User: Here is a minibinder and its target, a Calx-beta domain-containing protein from Halobacteria.

Target: MATASFTTADATRNSAVDVTSDELSAHSLDVASSVYINSTGPLVNVTNRLGQDVTITVALRSDSQHIGDLVVDGTVVGNATSFTLTKGATRTVDIEIPDDSSLSDETVYFSVDASAPGLEVTAPDRRASVNE

Starting design: SNPNLLIVRALPKPGQAFVIEFDGEEDGRPVPHRLRIEKDENDILSVFLDGRLIDQPPVTGPHTIEID

How does the binder sit?

Model: Its first strand runs alongside the target, with backbone hydrogen bonds from binder Ile7, Arg9 and Leu11 to target Thr122, Glu120 and Gly118. Binder Leu6 and Val8 rest against target Val121, while Pro3 and Leu5 bond to target Arg126. On the binder's second strand, Phe18 covers target Gly118 and Leu119, and Val19 pairs with target Ala26. All structures and outcomes here are computed, and none has been tested experimentally.

User: What is the expected affinity change for L11N?

Model: An increase. This binder loop position keeps its backbone bond to target Gly118, while the binder settles differently and its Ser1 gains hydrogen bonds to target Asp125 and Arg127. A polar side chain may suit the loop better than leucine, though the local contacts don't show why. L11N enters the reference, the best design so far and the basis for the next step.

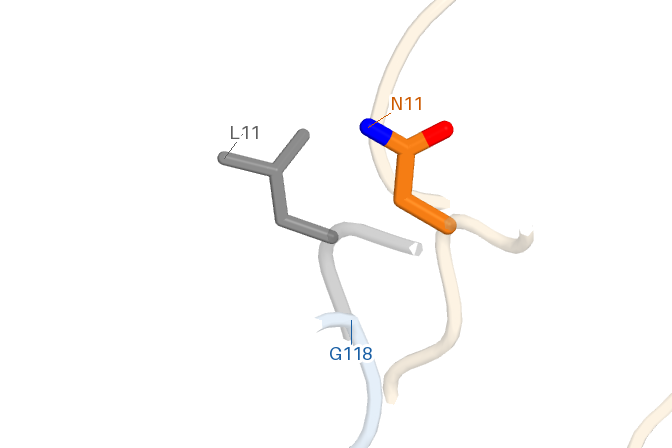
L11N beside target Gly118, with the old side chain gray, the new one orange and target residues blue. These views use one predicted model apiece and draw its polar contacts as dashes; the text follows the consensus of the predictions, so the two can differ.

User: Does F18K with V19E leave predicted binding better or worse than the reference?

Model: Worse. On the binder's second strand, Lys18 still reaches target Leu119 but loses phenylalanine's contact with Gly118. Glu19 gives up valine's backbone bond to target Leu24 and brings a negative charge near target Glu23. Binder Glu21 also unpairs from target Ala26. Lost aromatic packing and repulsion are both plausible causes, and this step cannot separate them.

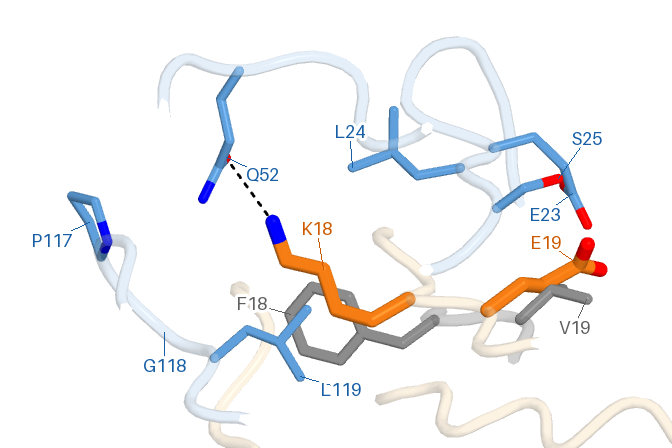
F18K and V19E with target Glu23, Leu24, Gly118 and Leu119.

User: Does V19N leave predicted binding unchanged?

Model: Yes, essentially. Like valine, binder Asn19 lies against target Glu23, and its backbone bonds to target Asp22 in place of Leu24. A small, neutral side chain seems acceptable beside this acidic patch. The reference keeps Val19.

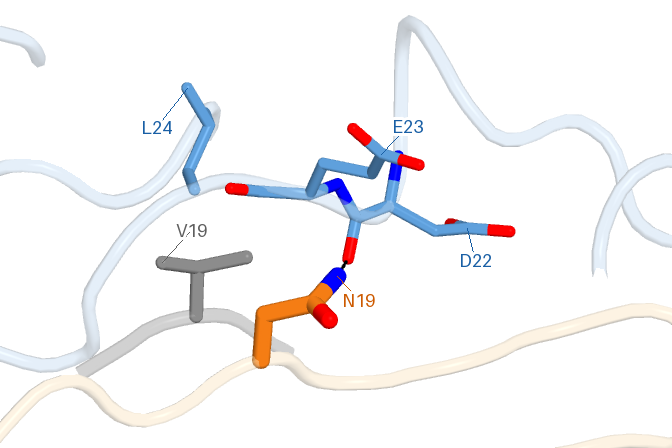
V19N with target Asp22, Glu23 and Leu24.

User: Evaluate the effect of N11L with N42A on affinity.

Model: Predicted affinity decreases. Binder residue 11 holds its backbone bond to target Gly118 either way, and loop residue 42 has no lasting hold on the target as asparagine or alanine. Undoing the first step's replacement probably contributes, though N42A could too.

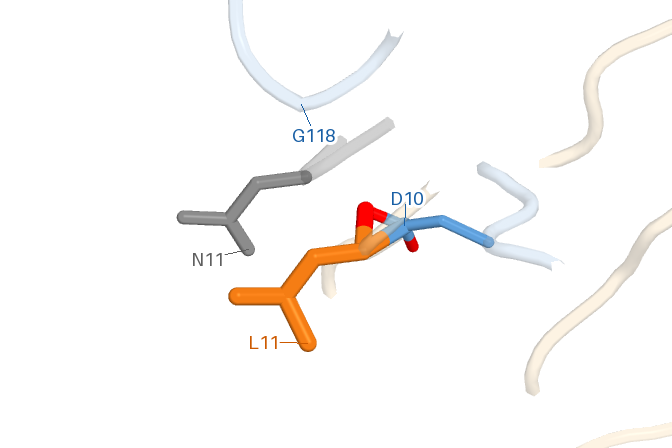
N11L with target Asp10 and Gly118.

User: Is the interaction likely to be reinforced by I20K?

Model: No, it is likely to be badly undermined. Binder Ile20, on the second strand, grazes target Leu24, Ala26, Leu119 and Val121, whereas lysine only brushes Ala26, His27 and Val121. The backbone bonds from binder Val19 and Glu21 disappear, as does Ser1's bond to target Asp125. A long, charged side chain presumably fits poorly among these nonpolar groups.

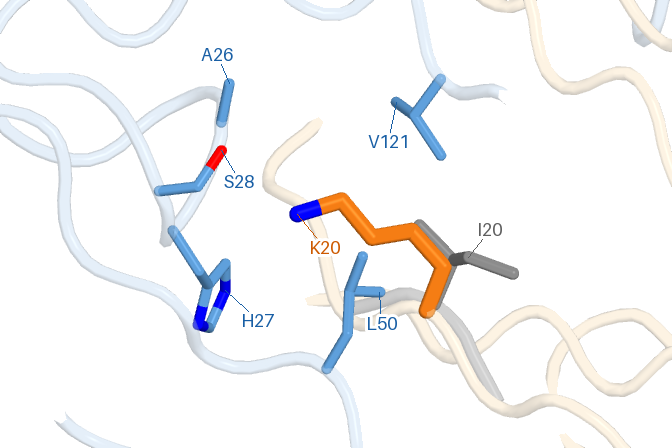
I20K with target Ala26, His27 and Val121, the old binder overlaid on the new pose.

User: Summarise the binding consequence of G15E.

Model: Predicted binding is about unaltered. Binder Gly15, on the second strand, skims target Val19 and Thr20, while glutamate skims target Arg13 without forming a salt bridge. Binder Val19 and Glu21 lose their backbone pairing and Ser1 loses target Arg127, so those bonds appear dispensable here. Gly15 stays.

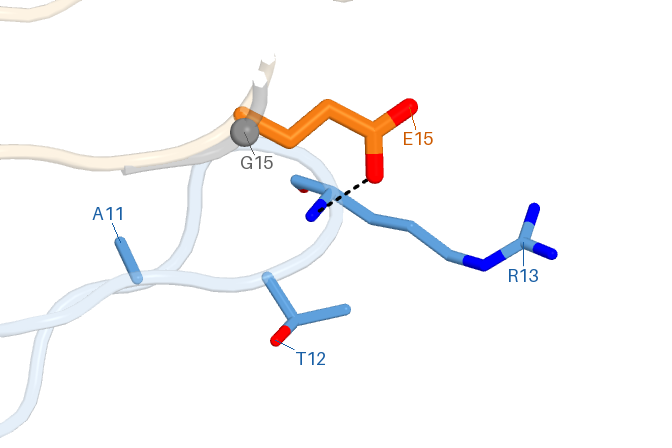
G15E with target Ala11, Thr12 and Arg13, the old binder overlaid on the new pose.

User: What affinity change is expected from I20M?

Model: A large decrease. Binder Met20 leans on target Phe6 in place of isoleucine's light contacts with Leu24, Ala26, Leu119 and Val121. Methionine is nonpolar too, so hydrophobicity alone seems insufficient. Isoleucine's branch next to the backbone favors strand geometry, which may be what matters.

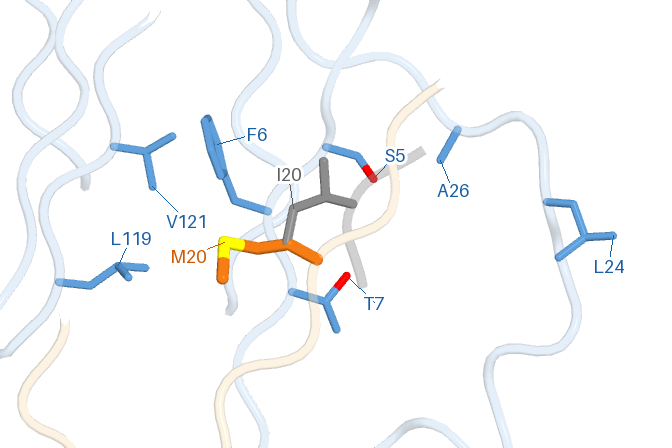
I20M with target Phe6, Leu24, Ala26, Leu119 and Val121.

User: Does E38D leave predicted binding better or worse?

Model: Neither; it looks about equal. Glu38, on the binder's third strand, touches target Val17, and the shorter aspartate does not. Binder Glu21 gains a hydrogen bond to target Ser25 while Ser1 loses its bond to Asp125. The Val17 contact seems peripheral, and the reference stands.

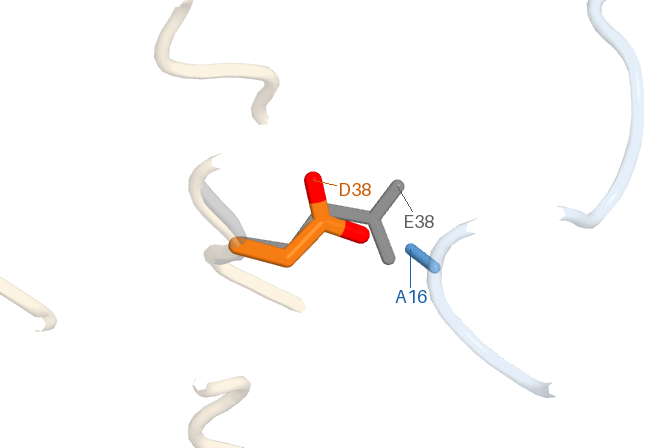
E38D near target Ala16, the old binder overlaid on the new pose.

User: Is binding expected to be unchanged by V19F?

Model: No, it is expected to go down. Binder Phe19 keeps neither valine's contact with target Glu23 nor its backbone bond to Leu24, and binder Glu21 unpairs from target Ala26. Since asparagine is tolerated here, the ring's bulk is a likely problem.

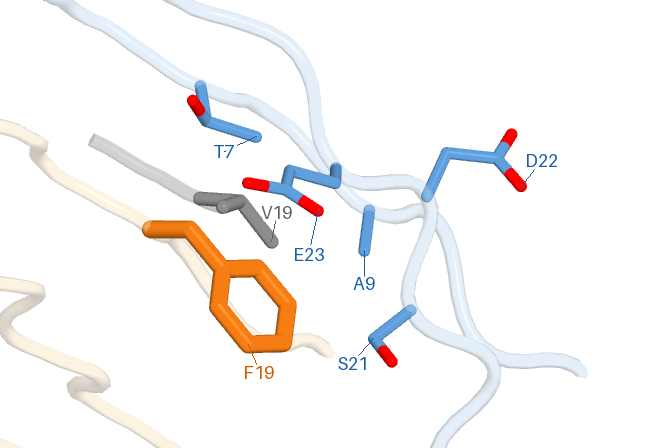
V19F with target Ser21, Asp22 and Glu23.

User: How do I20W and E21L together affect affinity?

Model: Predicted affinity decreases sharply. Binder Trp20 presses against target Leu119 and Val121. Leu21 removes a like-charge approach to target Glu23, but also loses glutamate's salt bridge with Arg49 and backbone bond to Ala26. Binder Glu25 gains a salt bridge with target Arg127, while Ser1, Phe18 and Val19 lose contacts. An oversized residue 20 would fit the earlier results, but neither replacement is isolated.

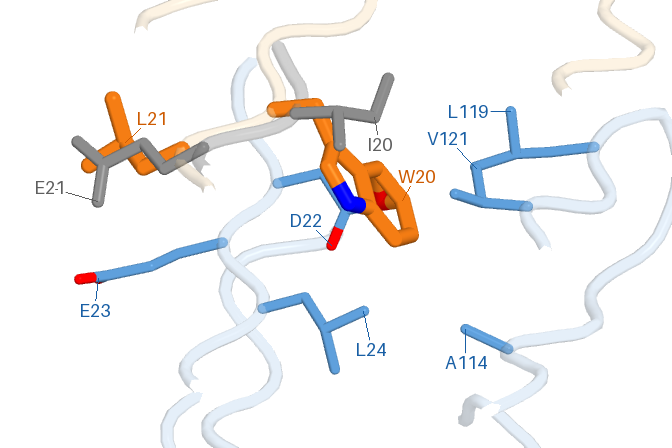
I20W and E21L with target Glu23, Leu119 and Val121, the old binder overlaid on the new pose.

User: Is N2Q with I20M likely to reinforce the interaction?

Model: No, it is likely to weaken it greatly. In the binder's opening loop, Asn2 makes a backbone hydrogen bond with target Asp125, whereas Gln2 only grazes Asp125 and Arg127. Neighboring Ser1 and Pro3 lose their hydrogen bonds too. Binder Met20 now rests on target Val121. I20M alone already brings a large predicted loss, so N2Q's share is unclear.

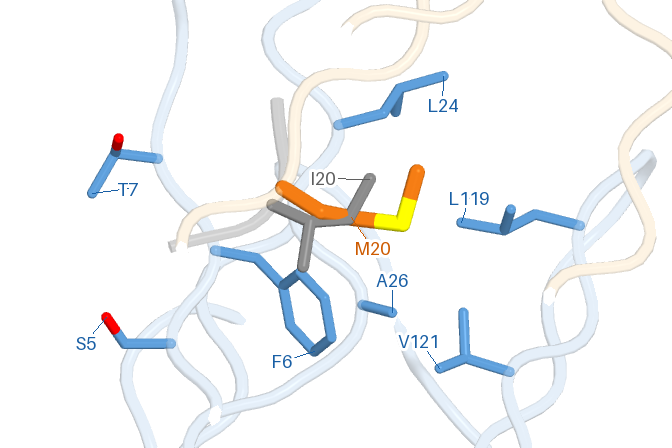
I20M with target Phe6, Leu119 and Val121.

User: Summarise what Q16N does to binding.

Model: Little changes in the prediction. On the binder's second strand, glutamine's faint contact with target Asp22 gives way to asparagine's hydrogen bond with Thr20. Binder Ile20 settles against target Leu119, while Ser1 and Asn2 lose their hydrogen bonds. Gains and losses may cancel, and Gln16 stays.

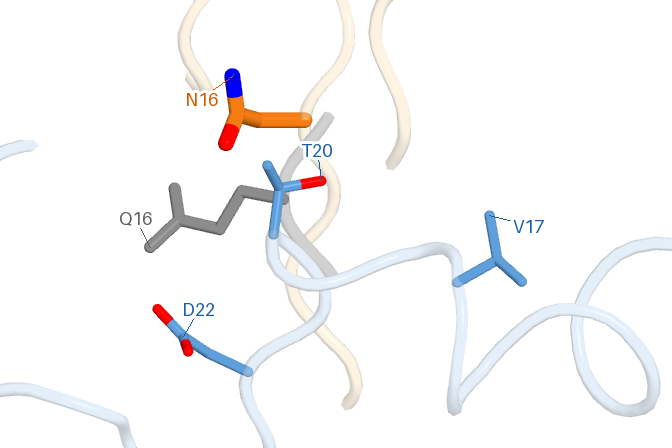
Q16N with target Val17, Thr20 and Asp22.

User: What is the expected affinity change for P57V?

Model: An increase. Neither residue engages the target from this spot on the binder's fifth strand, and binder Glu21 even loses its backbone bond to target Ala26, so contacts don't explain the gain. Valine supplies the backbone NH that proline lacks and may steady the binder's own sheet. P57V joins L11N in the reference.

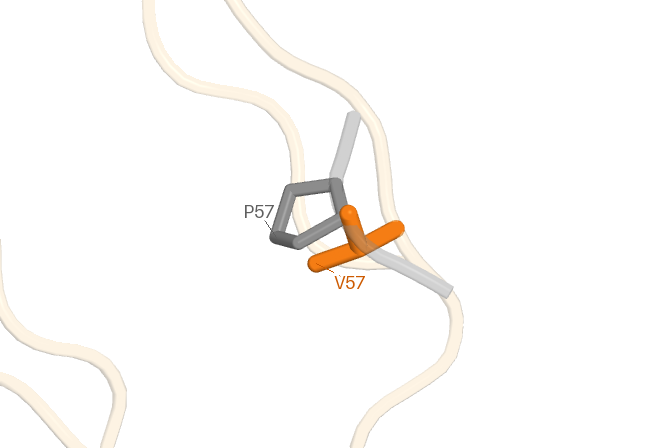
P57V, the old binder overlaid on the new pose, with no target residue close enough to draw.

User: Does P3L leave predicted binding better or worse than that reference?

Model: Worse. Binder Pro3 makes a backbone hydrogen bond with target Arg126 and nestles against Arg127. Leucine does neither, and binder Ser1 comes away from target Asp125. Proline's rigidity probably holds this loop in a shape that suits the target.

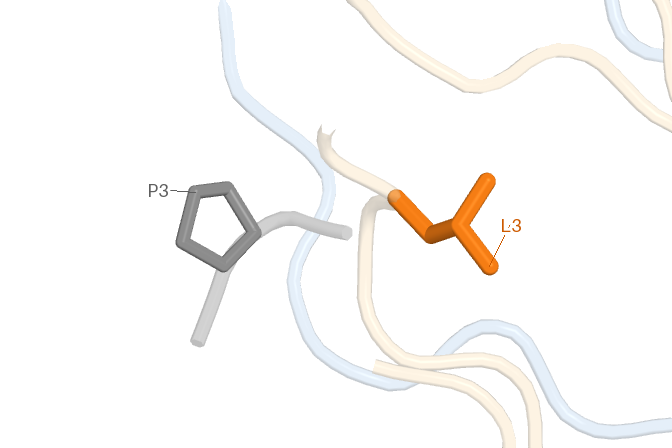
P3L, the old binder overlaid on the new pose, with no target residue close enough to draw.

User: Does E21R leave predicted binding unchanged?

Model: Yes, about unchanged. In this reference, binder Glu21 only brushes target Ser25, Ala26 and His27. Arginine lies against His27 and forms a salt bridge with target Glu23. Both charges seem acceptable, perhaps because the target offers acidic and basic partners nearby. Glu21 stays.

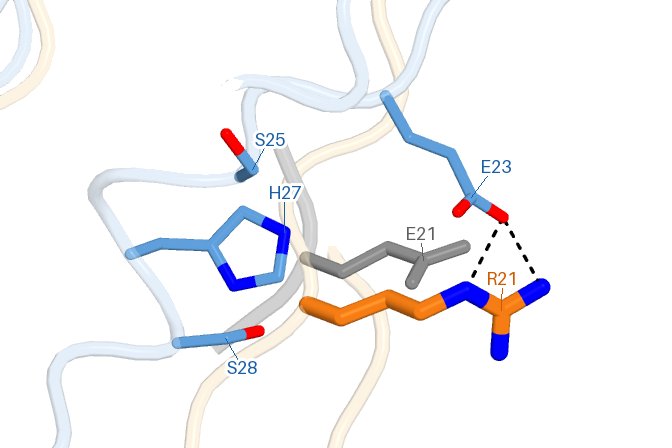
E21R with target Glu23, Ser25 and His27.

User: Evaluate the effect of A10L on affinity.

Model: Predicted affinity falls steeply. Ala10, on the binder's first strand, lightly touches target Gly118 and Leu119. Leucine makes fuller contact with Leu119, but the binder adopts a different pose altogether. There is probably too little room for it in the original arrangement.

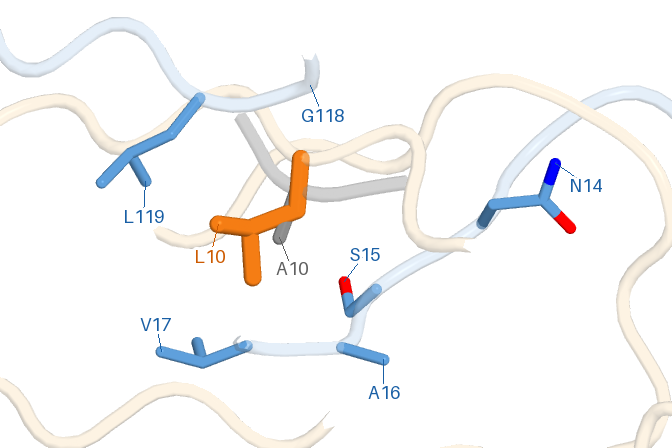
A10L with target Val17, Gly118 and Leu119, the old binder overlaid on the new pose.

User: Is the interaction likely to be reinforced by G24M with R52L?

Model: Yes, likely reinforced. These positions, on the binder's second and fifth strands, make no persistent contact with the target before or after. Binder Glu25 gains a salt bridge with target Arg127, while Val19 leaves target Glu23. The effect may be indirect, through the binder's shape, and neither replacement can be credited alone. Both enter the reference.

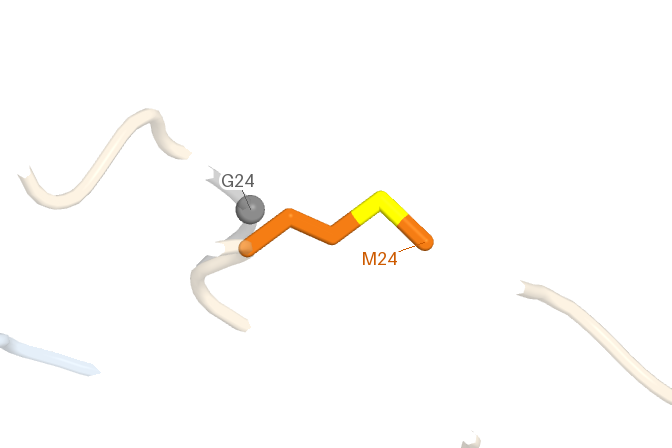
G24M, the old binder overlaid on the new pose, with no target residue close enough to draw.

User: Summarise the binding consequence of I20V.

Model: Predicted binding is essentially unaltered. Binder Ile20 now sits against target Phe6 and Val121, and the smaller valine retains Val121. Valine shares isoleucine's branching, which supports the idea that this position needs a compact, strand-favoring shape. The reference keeps Ile20.

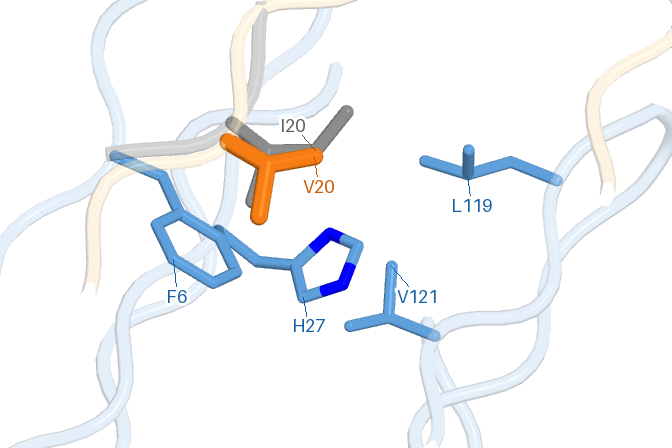
I20V with target Phe6, His27, Leu119 and Val121.

User: Which design comes out best overall?

Model: The one carrying L11N, G24M, R52L and P57V, which is predicted to bind far better than the start, with a confidently modelled interface.

Final design: SNPNLLIVRANPKPGQAFVIEFDMEEDGRPVPHRLRIEKDENDILSVFLDGLLIDQVPVTGPHTIEID

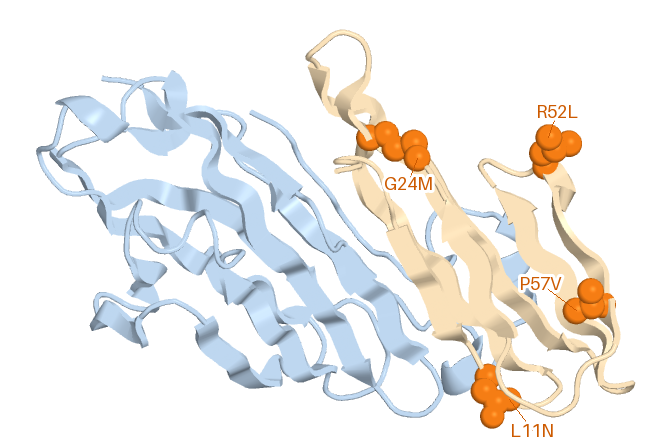
The whole final complex, target pale blue and binder pale orange, with side chains that differ from the start as orange spheres.

User: So what does this target want from a binder?

Model: The predictions favor a strand paired with target Gly118 to Thr122 through the backbones of binder Ile7, Arg9 and Asn11. Nonpolar side chains accompany it, with binder Leu6, Val8, Phe18, Ile20 and Phe22 covering target Phe6, Leu119, Val121 and Ala123. Binder Pro3 holds the opening loop against target Arg126 and Arg127. In the final model, binder Glu21, Glu25 and Arg36 form salt bridges with target Arg49, Arg127 and Glu23, though position 21 tolerated either charge.

They also favor a small residue at binder position 10, asparagine over leucine at 11, a small neutral residue at 19, and isoleucine or valine at 20. Avoid bulk at 10 and 19, long or large side chains at 20, leucine for Pro3, and probably a negative charge beside target Glu23 at position 19. Positions off the interface deserve attention too, since P57V and the G24M and R52L pair improve predicted binding without gripping the target themselves.